# Mutations in a Nanobody Against a CHCH Domain-Containing Protein

The target is a CHCH domain-containing protein from Heterotrichida.

Target sequence, possibly a single domain: MSWNFFDSWKSKRSSEKPIKCNEKEMADQESKCKKIYSVWQECVDNCGFNDPVCREKHLDKYYKCVTIQNRMKTYLLDQDLHK

Starting nanobody, numbered sequentially along the chain: QVQLVESGGGLVQAGGSLRLSCAASGFTDTIFFMAWYRQAPGKEREWVAAIDSTEGRPRYADSVKGRFTISRDNAKNTVYLQMNSLKPEDTAVYYCNVLTFSGRGGRYDYWGQGTQVTVSA

Binding has not been measured, and all structures and outcomes described here are computed predictions.

1. T30P/D109E alters the nanobody's Thr30, in CDR1, which has no steady target contact, and Asp109, in CDR3, which grazes target Arg55. The variant outperforms the starting design in silico and becomes the baseline, the design that receives further mutations. Pro30 rests against target Trp9, and Glu109 forms a salt bridge with target Arg55. Either the ring packing or glutamate's longer reach could account for the gain.

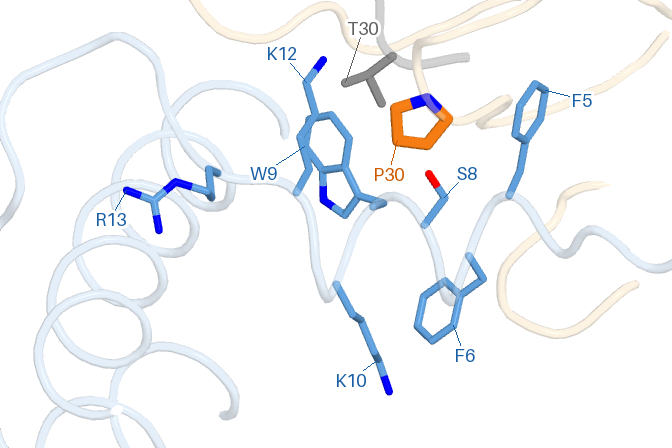
T30P near target Phe5, Trp9 and Lys12, with the old side chain gray, the new one orange and target residues blue. The close-ups each come from a single predicted structure, whose polar contacts are dashed; the text counts only contacts that most of the models share.

2. T28E/D52L replaces Thr28, which has no regular partner, and Asp52, in CDR2, which hydrogen-bonds to target Tyr37. It ranks far lower and is discarded. No reliable complex is modelled. Leucine's side chain cannot make that hydrogen bond, a plausible cause, although Glu28 may contribute.

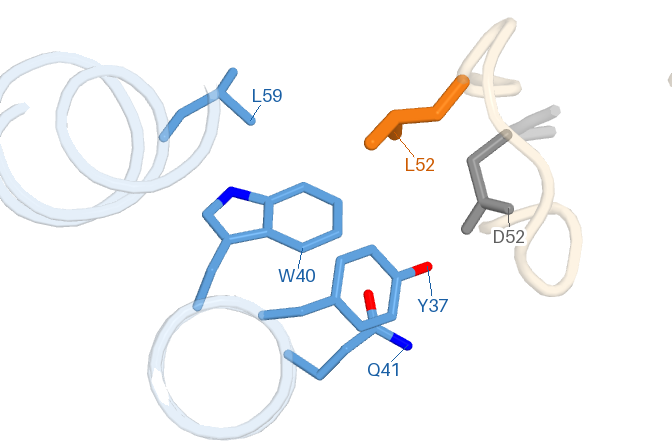
D52L near target Tyr37, Trp40 and Gln41.

3. S102D/G103S changes CDR3 residues that brush target Tyr63 and Trp9, respectively. The pair is predicted to be neutral and is not kept. Ser103 hydrogen-bonds to target Ser15 and Glu16, but the nanobody's Gly106 loses a backbone hydrogen bond to target Tyr63, so gains and losses may cancel.

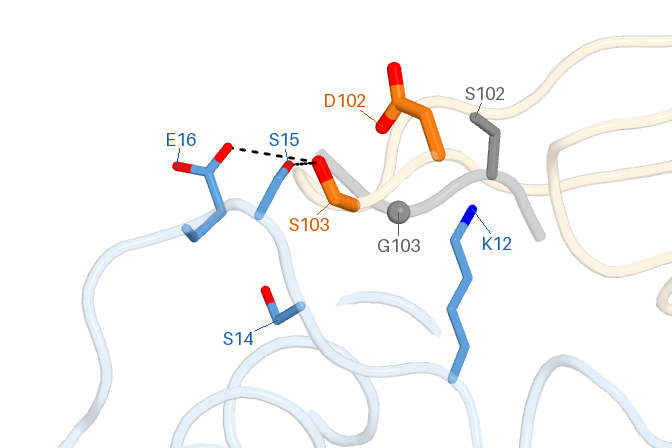
S102D/G103S near target Lys12, Ser15 and Glu16.

4. In I31Y/F101L/G103Y, the outgoing Ile31 lies against target Phe5, Phe101 sits among target Trp9, Leu59, Tyr62 and Tyr63, and Gly103 skims that same tryptophan. The variant underperforms badly in silico and is dropped. Its placement is uncertain. Leucine may fill the aromatic site poorly, or the tyrosines may crowd it.

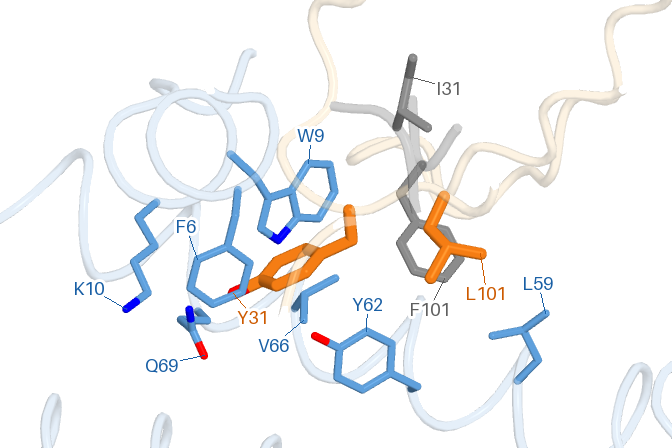
I31Y/F101L laid onto the baseline pose, near target Phe6, Trp9, Leu59 and Tyr62.

5. P30K/T54G removes the side chains that meet target Trp9 and Tyr37, respectively. The ranking hardly moves, and the baseline stays. Lys30 leans on target Phe6 instead. Gly54 only grazes target Tyr37, but the nanobody's Asp52 settles against that ring and target Trp40, perhaps compensating.

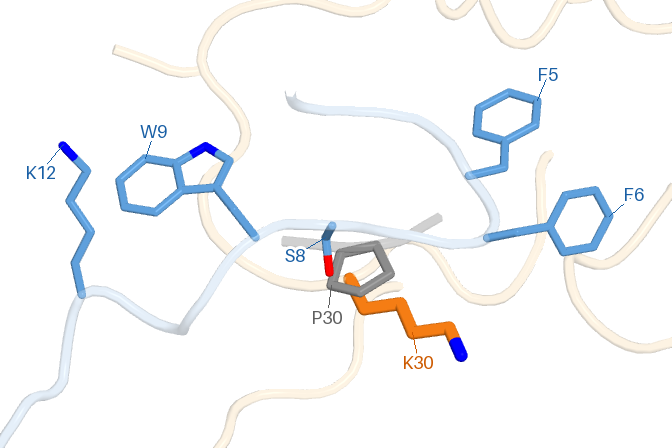
P30K near target Phe5, Phe6 and Trp9.

6. R59M replaces a CDR2 arginine that contacts target Val44 and forms a salt bridge with target Asp45. It is predicted to be strongly deleterious and is rejected. No dependable pose emerges, which suggests that in this baseline nothing makes up for the lost charge pair.

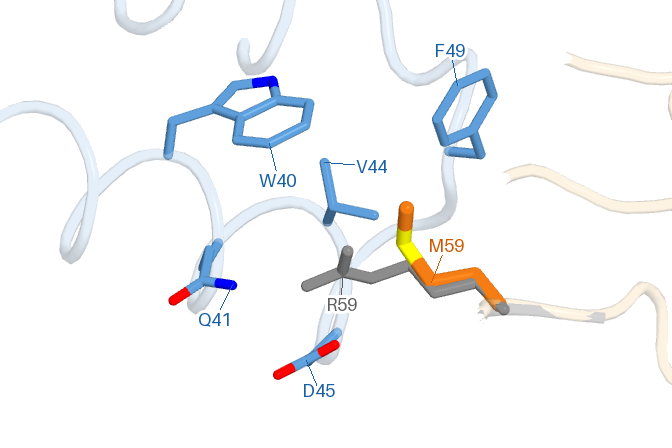
R59M laid onto the baseline pose, near target Val44, Asp45 and Phe49.

7. D52N/S102N alters Asp52, hydrogen-bonded to target Tyr37, and Ser102, which lightly touches target Tyr63. Predicted binding diminishes sharply, so the baseline stands. The nanobody cannot be placed reliably. Asparagine has nearly aspartate's shape, so position 52 may depend on the carboxylate itself, although this mutation is not tested alone.

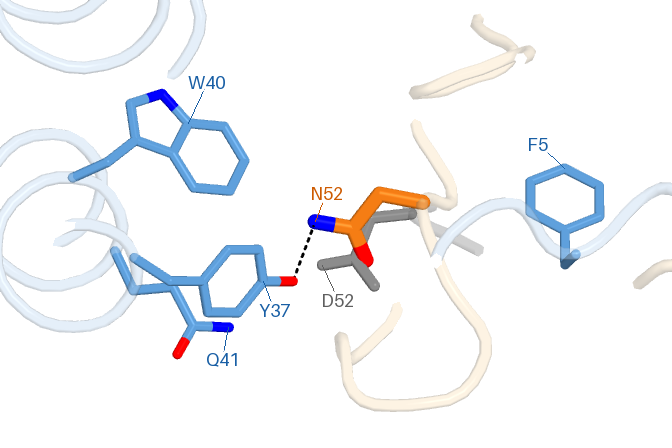
D52N near target Tyr37, Trp40 and Gln41.

8. A50V/L99F/E109D changes Ala50, which meets target Phe49; Leu99, which grazes target Arg55 and Leu59; and Glu109, paired with that arginine. The variant ranks lower and is set aside. Val50 and Asp109 keep their partners and Phe99 presses on target Leu59, while the nanobody's Glu55 loses target Tyr37 and Gln41. Added bulk may displace CDR2, but no single cause is evident.

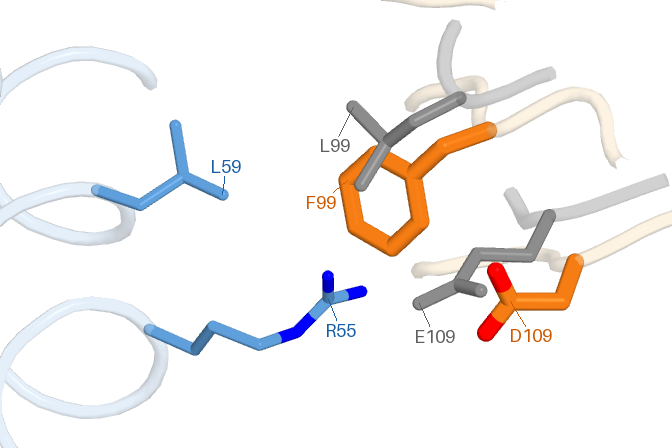
L99F/E109D near target Arg55 and Leu59.

9. S53N/F101S replaces Ser53, in faint contact with target Phe6, and Phe101, nestled among target Trp9, Leu59, Tyr62 and Tyr63. It underperforms by a wide margin in silico and is discarded. No trustworthy pose results. Since leucine at 101 also accompanies a steep drop, the site probably favors an aromatic ring.

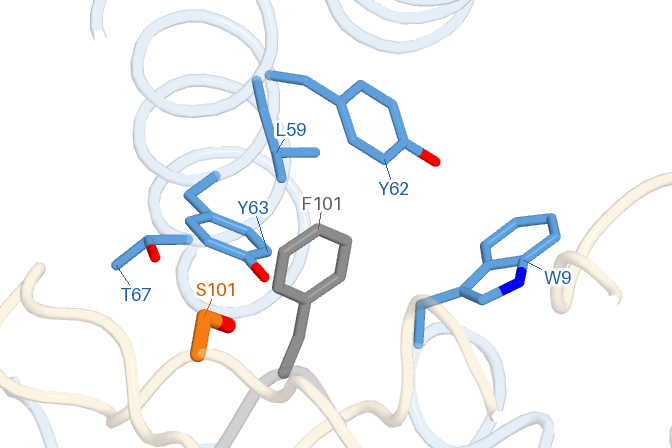
F101S near target Trp9, Leu59, Tyr62 and Tyr63.

10. F27M/R104K affects Phe27, which skims target Trp3, and Arg104, which brushes target Ser15, Glu16 and Tyr63. The predicted effect is neutral, and neither mutation is retained. Met27 has no steady partner and Lys104 keeps the same light contacts, suggesting that both positions are peripheral.

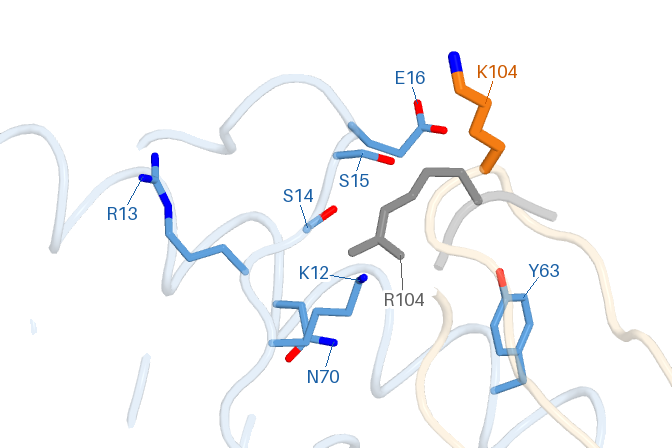
R104K near target Ser15, Glu16 and Tyr63.

11. T54V/F101Y/G103S changes Thr54, against target Tyr37; Phe101, in its largely aromatic site; and Gly103, at the edge of target Trp9. The variant ranks higher and becomes the baseline. Val54 contacts target Trp9, Tyr37 and Tyr62. Tyr101 keeps most of the ring packing and hydrogen-bonds to both the side chain and backbone of target Asp60. A nonpolar valine among rings and a well-placed hydroxyl may both help, but their effects cannot be separated.

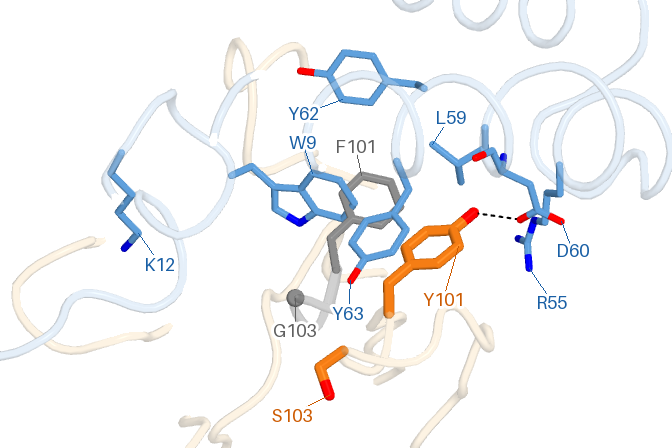
F101Y/G103S near target Trp9, Leu59, Asp60 and Tyr63.

12. F33W/E55T/G105S replaces Phe33, which lies on target Phe49 and Arg55; Glu55, on target Tyr37; and Gly105, which grazes target Tyr63. The combination is predicted to be deleterious and is dropped. Trp33 additionally reaches target Leu59, but the nanobody's Phe32, Asp52 and Arg59 each lose packing, possibly because the larger ring disturbs the fit.

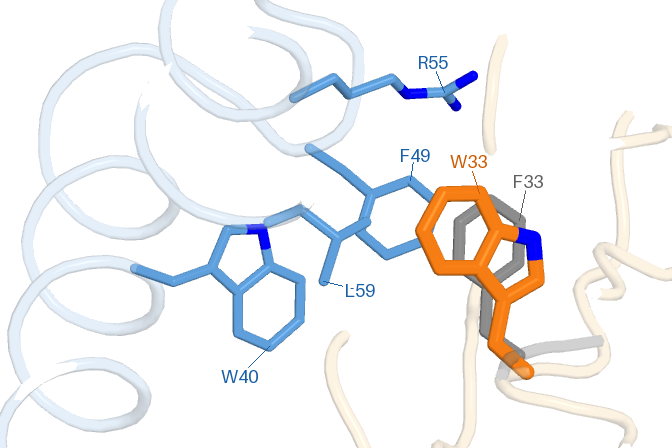
F33W near target Trp40, Phe49, Arg55 and Leu59.

13. R57M exchanges a CDR2 arginine that only just reaches target Gln41. It underperforms in silico, and Arg57 stays. Met57 lies against target Tyr37, while the nanobody's Val54 leaves that ring and its Tyr101 loses the hydrogen bond to the backbone of target Asp60. The new contact may cost more than it supplies.

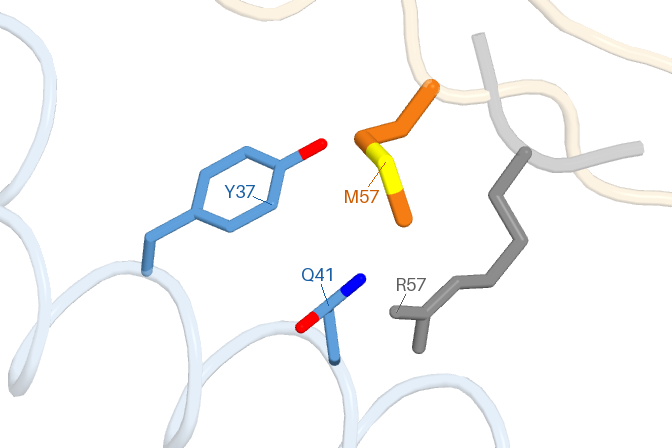
R57M near target Tyr37 and Gln41.

14. F27L/D29G shrinks CDR1 residues that both brush target Trp3. It ranks about level with the baseline and is not adopted. Both replacements touch that tryptophan just as lightly, so these side chains seem to matter little in this pose.

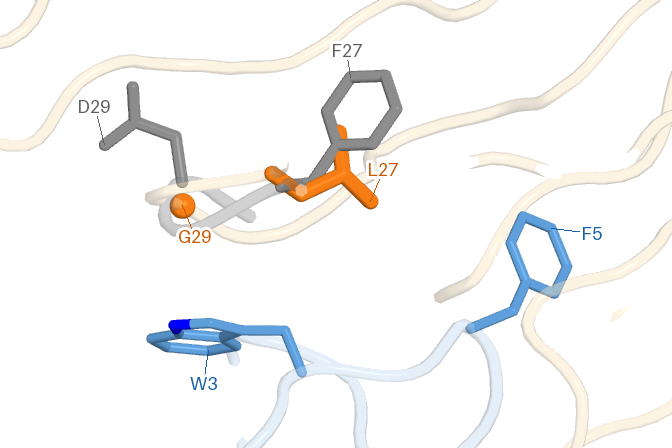
F27L/D29G near target Trp3 and Phe5.

15. E55L/E109R replaces Glu55, resting on target Tyr37, and Glu109, the salt-bridge partner of target Arg55. It is predicted to diminish binding greatly and is rejected. There is no reliable structure to inspect, but repulsion between Arg109 and the target's arginine is the likeliest explanation.

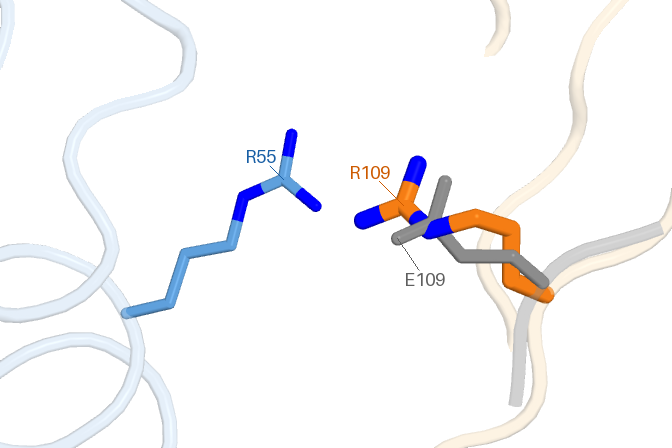
E109R laid onto the baseline pose, near target Arg55.

16. R59M recurs, now on the baseline carrying T54V/F101Y/G103S, where Arg59 contacts target Val44 and Phe49 and pairs with target Asp45. Here it is predicted to be beneficial and is carried forward. The pose shifts, and Met59 fits among target Trp40, Gln41, Val44 and Phe49. The nanobody's Phe32 gains target Val66, and its Phe33 trades target Arg55 for Trp40 and Leu59. Nonpolar packing apparently outweighs the salt bridge here, and the contrast with variant 6 shows how much a mutation's predicted effect depends on the rest of the sequence.

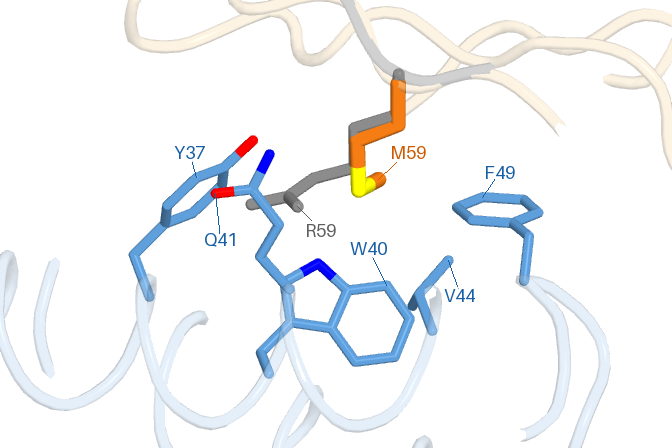
R59M near target Trp40, Gln41, Val44 and Phe49, with the old nanobody laid onto the new pose.

17. F32I/M59R replaces Phe32, seated among target Leu59, Tyr62, Tyr63 and Val66, and Met59, in the patch around target Trp40. The variant ranks far lower and is discarded. In a shifted pose, Arg59 regains its salt bridge to target Asp45, but Ile32 retains only target Leu59. Losing the ring and undoing the methionine packing probably both contribute.

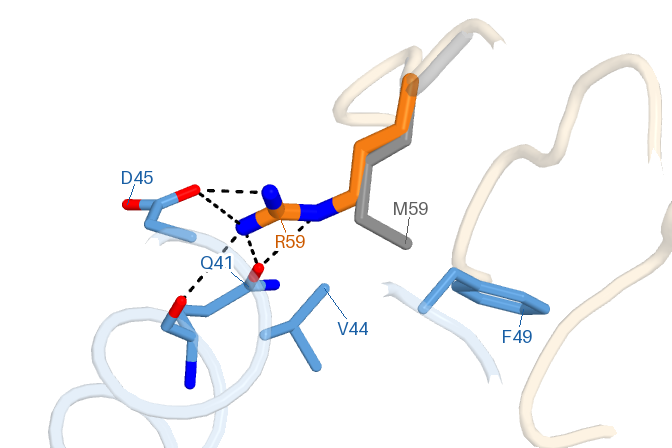
M59R near target Gln41, Val44 and Asp45, with the old nanobody laid onto the new pose.

18. F33Y adds a hydroxyl to a CDR1 ring surrounded by target Trp40, Phe49 and Leu59. It is predicted to be highly deleterious, so Phe33 remains. The pose moves, and Tyr33 hydrogen-bonds to target Arg55, keeping only Phe49 of its former partners. This nonpolar site seems unable to accommodate the hydroxyl.

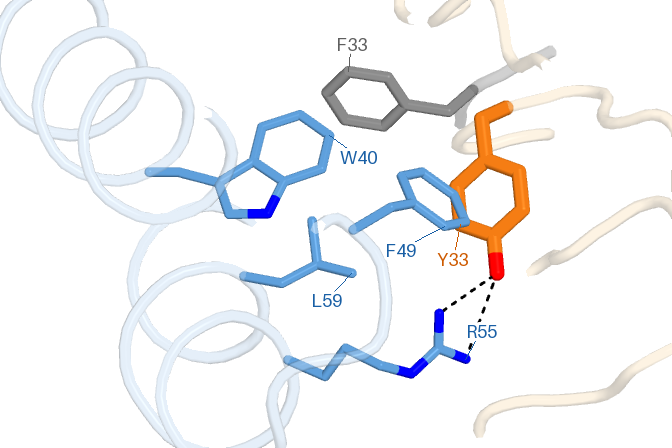
F33Y near target Trp40, Phe49, Arg55 and Leu59.

19. E55L/S102D changes Glu55, now without a steady partner, and Ser102, whose backbone hydrogen-bonds to target Arg13. The pair is predicted to boost binding and is kept. Leu55 and Asp52 both pack against target Tyr37. Asp102 merely grazes target Arg13 and Tyr63, but the nanobody's Asp29 gains a salt bridge to that arginine. Covering the tyrosine ring with leucine may help, as may the new charge pair. Tolerance of Leu55 here also points to E109R as the problem in variant 15, although the baselines differ.

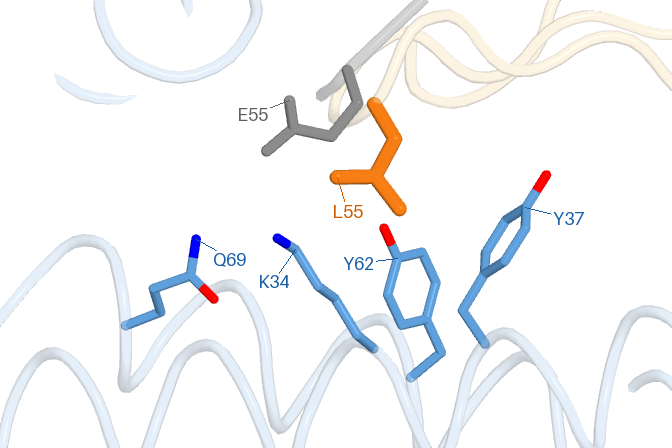
E55L near target Lys34, Tyr37 and Tyr62.

Variant 19 is the best design overall, carrying T30P/T54V/E55L/R59M/F101Y/S102D/G103S/D109E. It ranks far higher than the start, and its interface is predicted with confidence.

Final sequence: QVQLVESGGGLVQAGGSLRLSCAASGFTDPIFFMAWYRQAPGKEREWVAAIDSVLGRPMYADSVKGRFTISRDNAKNTVYLQMNSLKPEDTAVYYCNVLTYDSRGGRYEYWGQGTQVTVSA

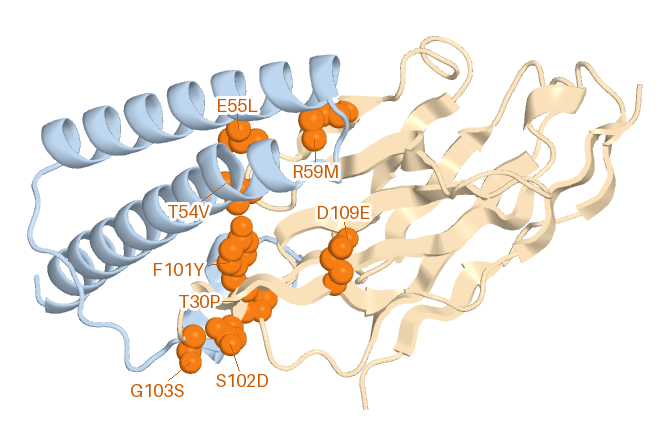
The final complex, with the target pale blue, the nanobody pale orange and side chains that differ from the start as orange spheres.

The predictions favor a binder that covers this target's aromatic and aliphatic surface with closely fitted nonpolar side chains. In CDR1, Pro30 meets target Phe5 and Trp9, Phe32 meets target Tyr62 and Tyr63, and Phe33 meets target Trp40, Phe49 and Leu59. In CDR2, Val54 covers target Phe5 and Val66, and Leu55 covers target Tyr37. Met59 joins framework Trp47 on target Val44 and Phe49, though it is favored only once T54V/F101Y/G103S is present.

They also favor an aromatic residue at nanobody position 101, where tyrosine can hydrogen-bond to target Asp60, an acid at 109 facing target Arg55, and retention of the nanobody's Asp52 and Arg57 beside target Tyr37. They argue against a hydroxyl on the ring at 33 and, less directly because the mutations come in combinations, against tryptophan at 33, nonaromatic residues at 32 or 101, and a positive charge at 109.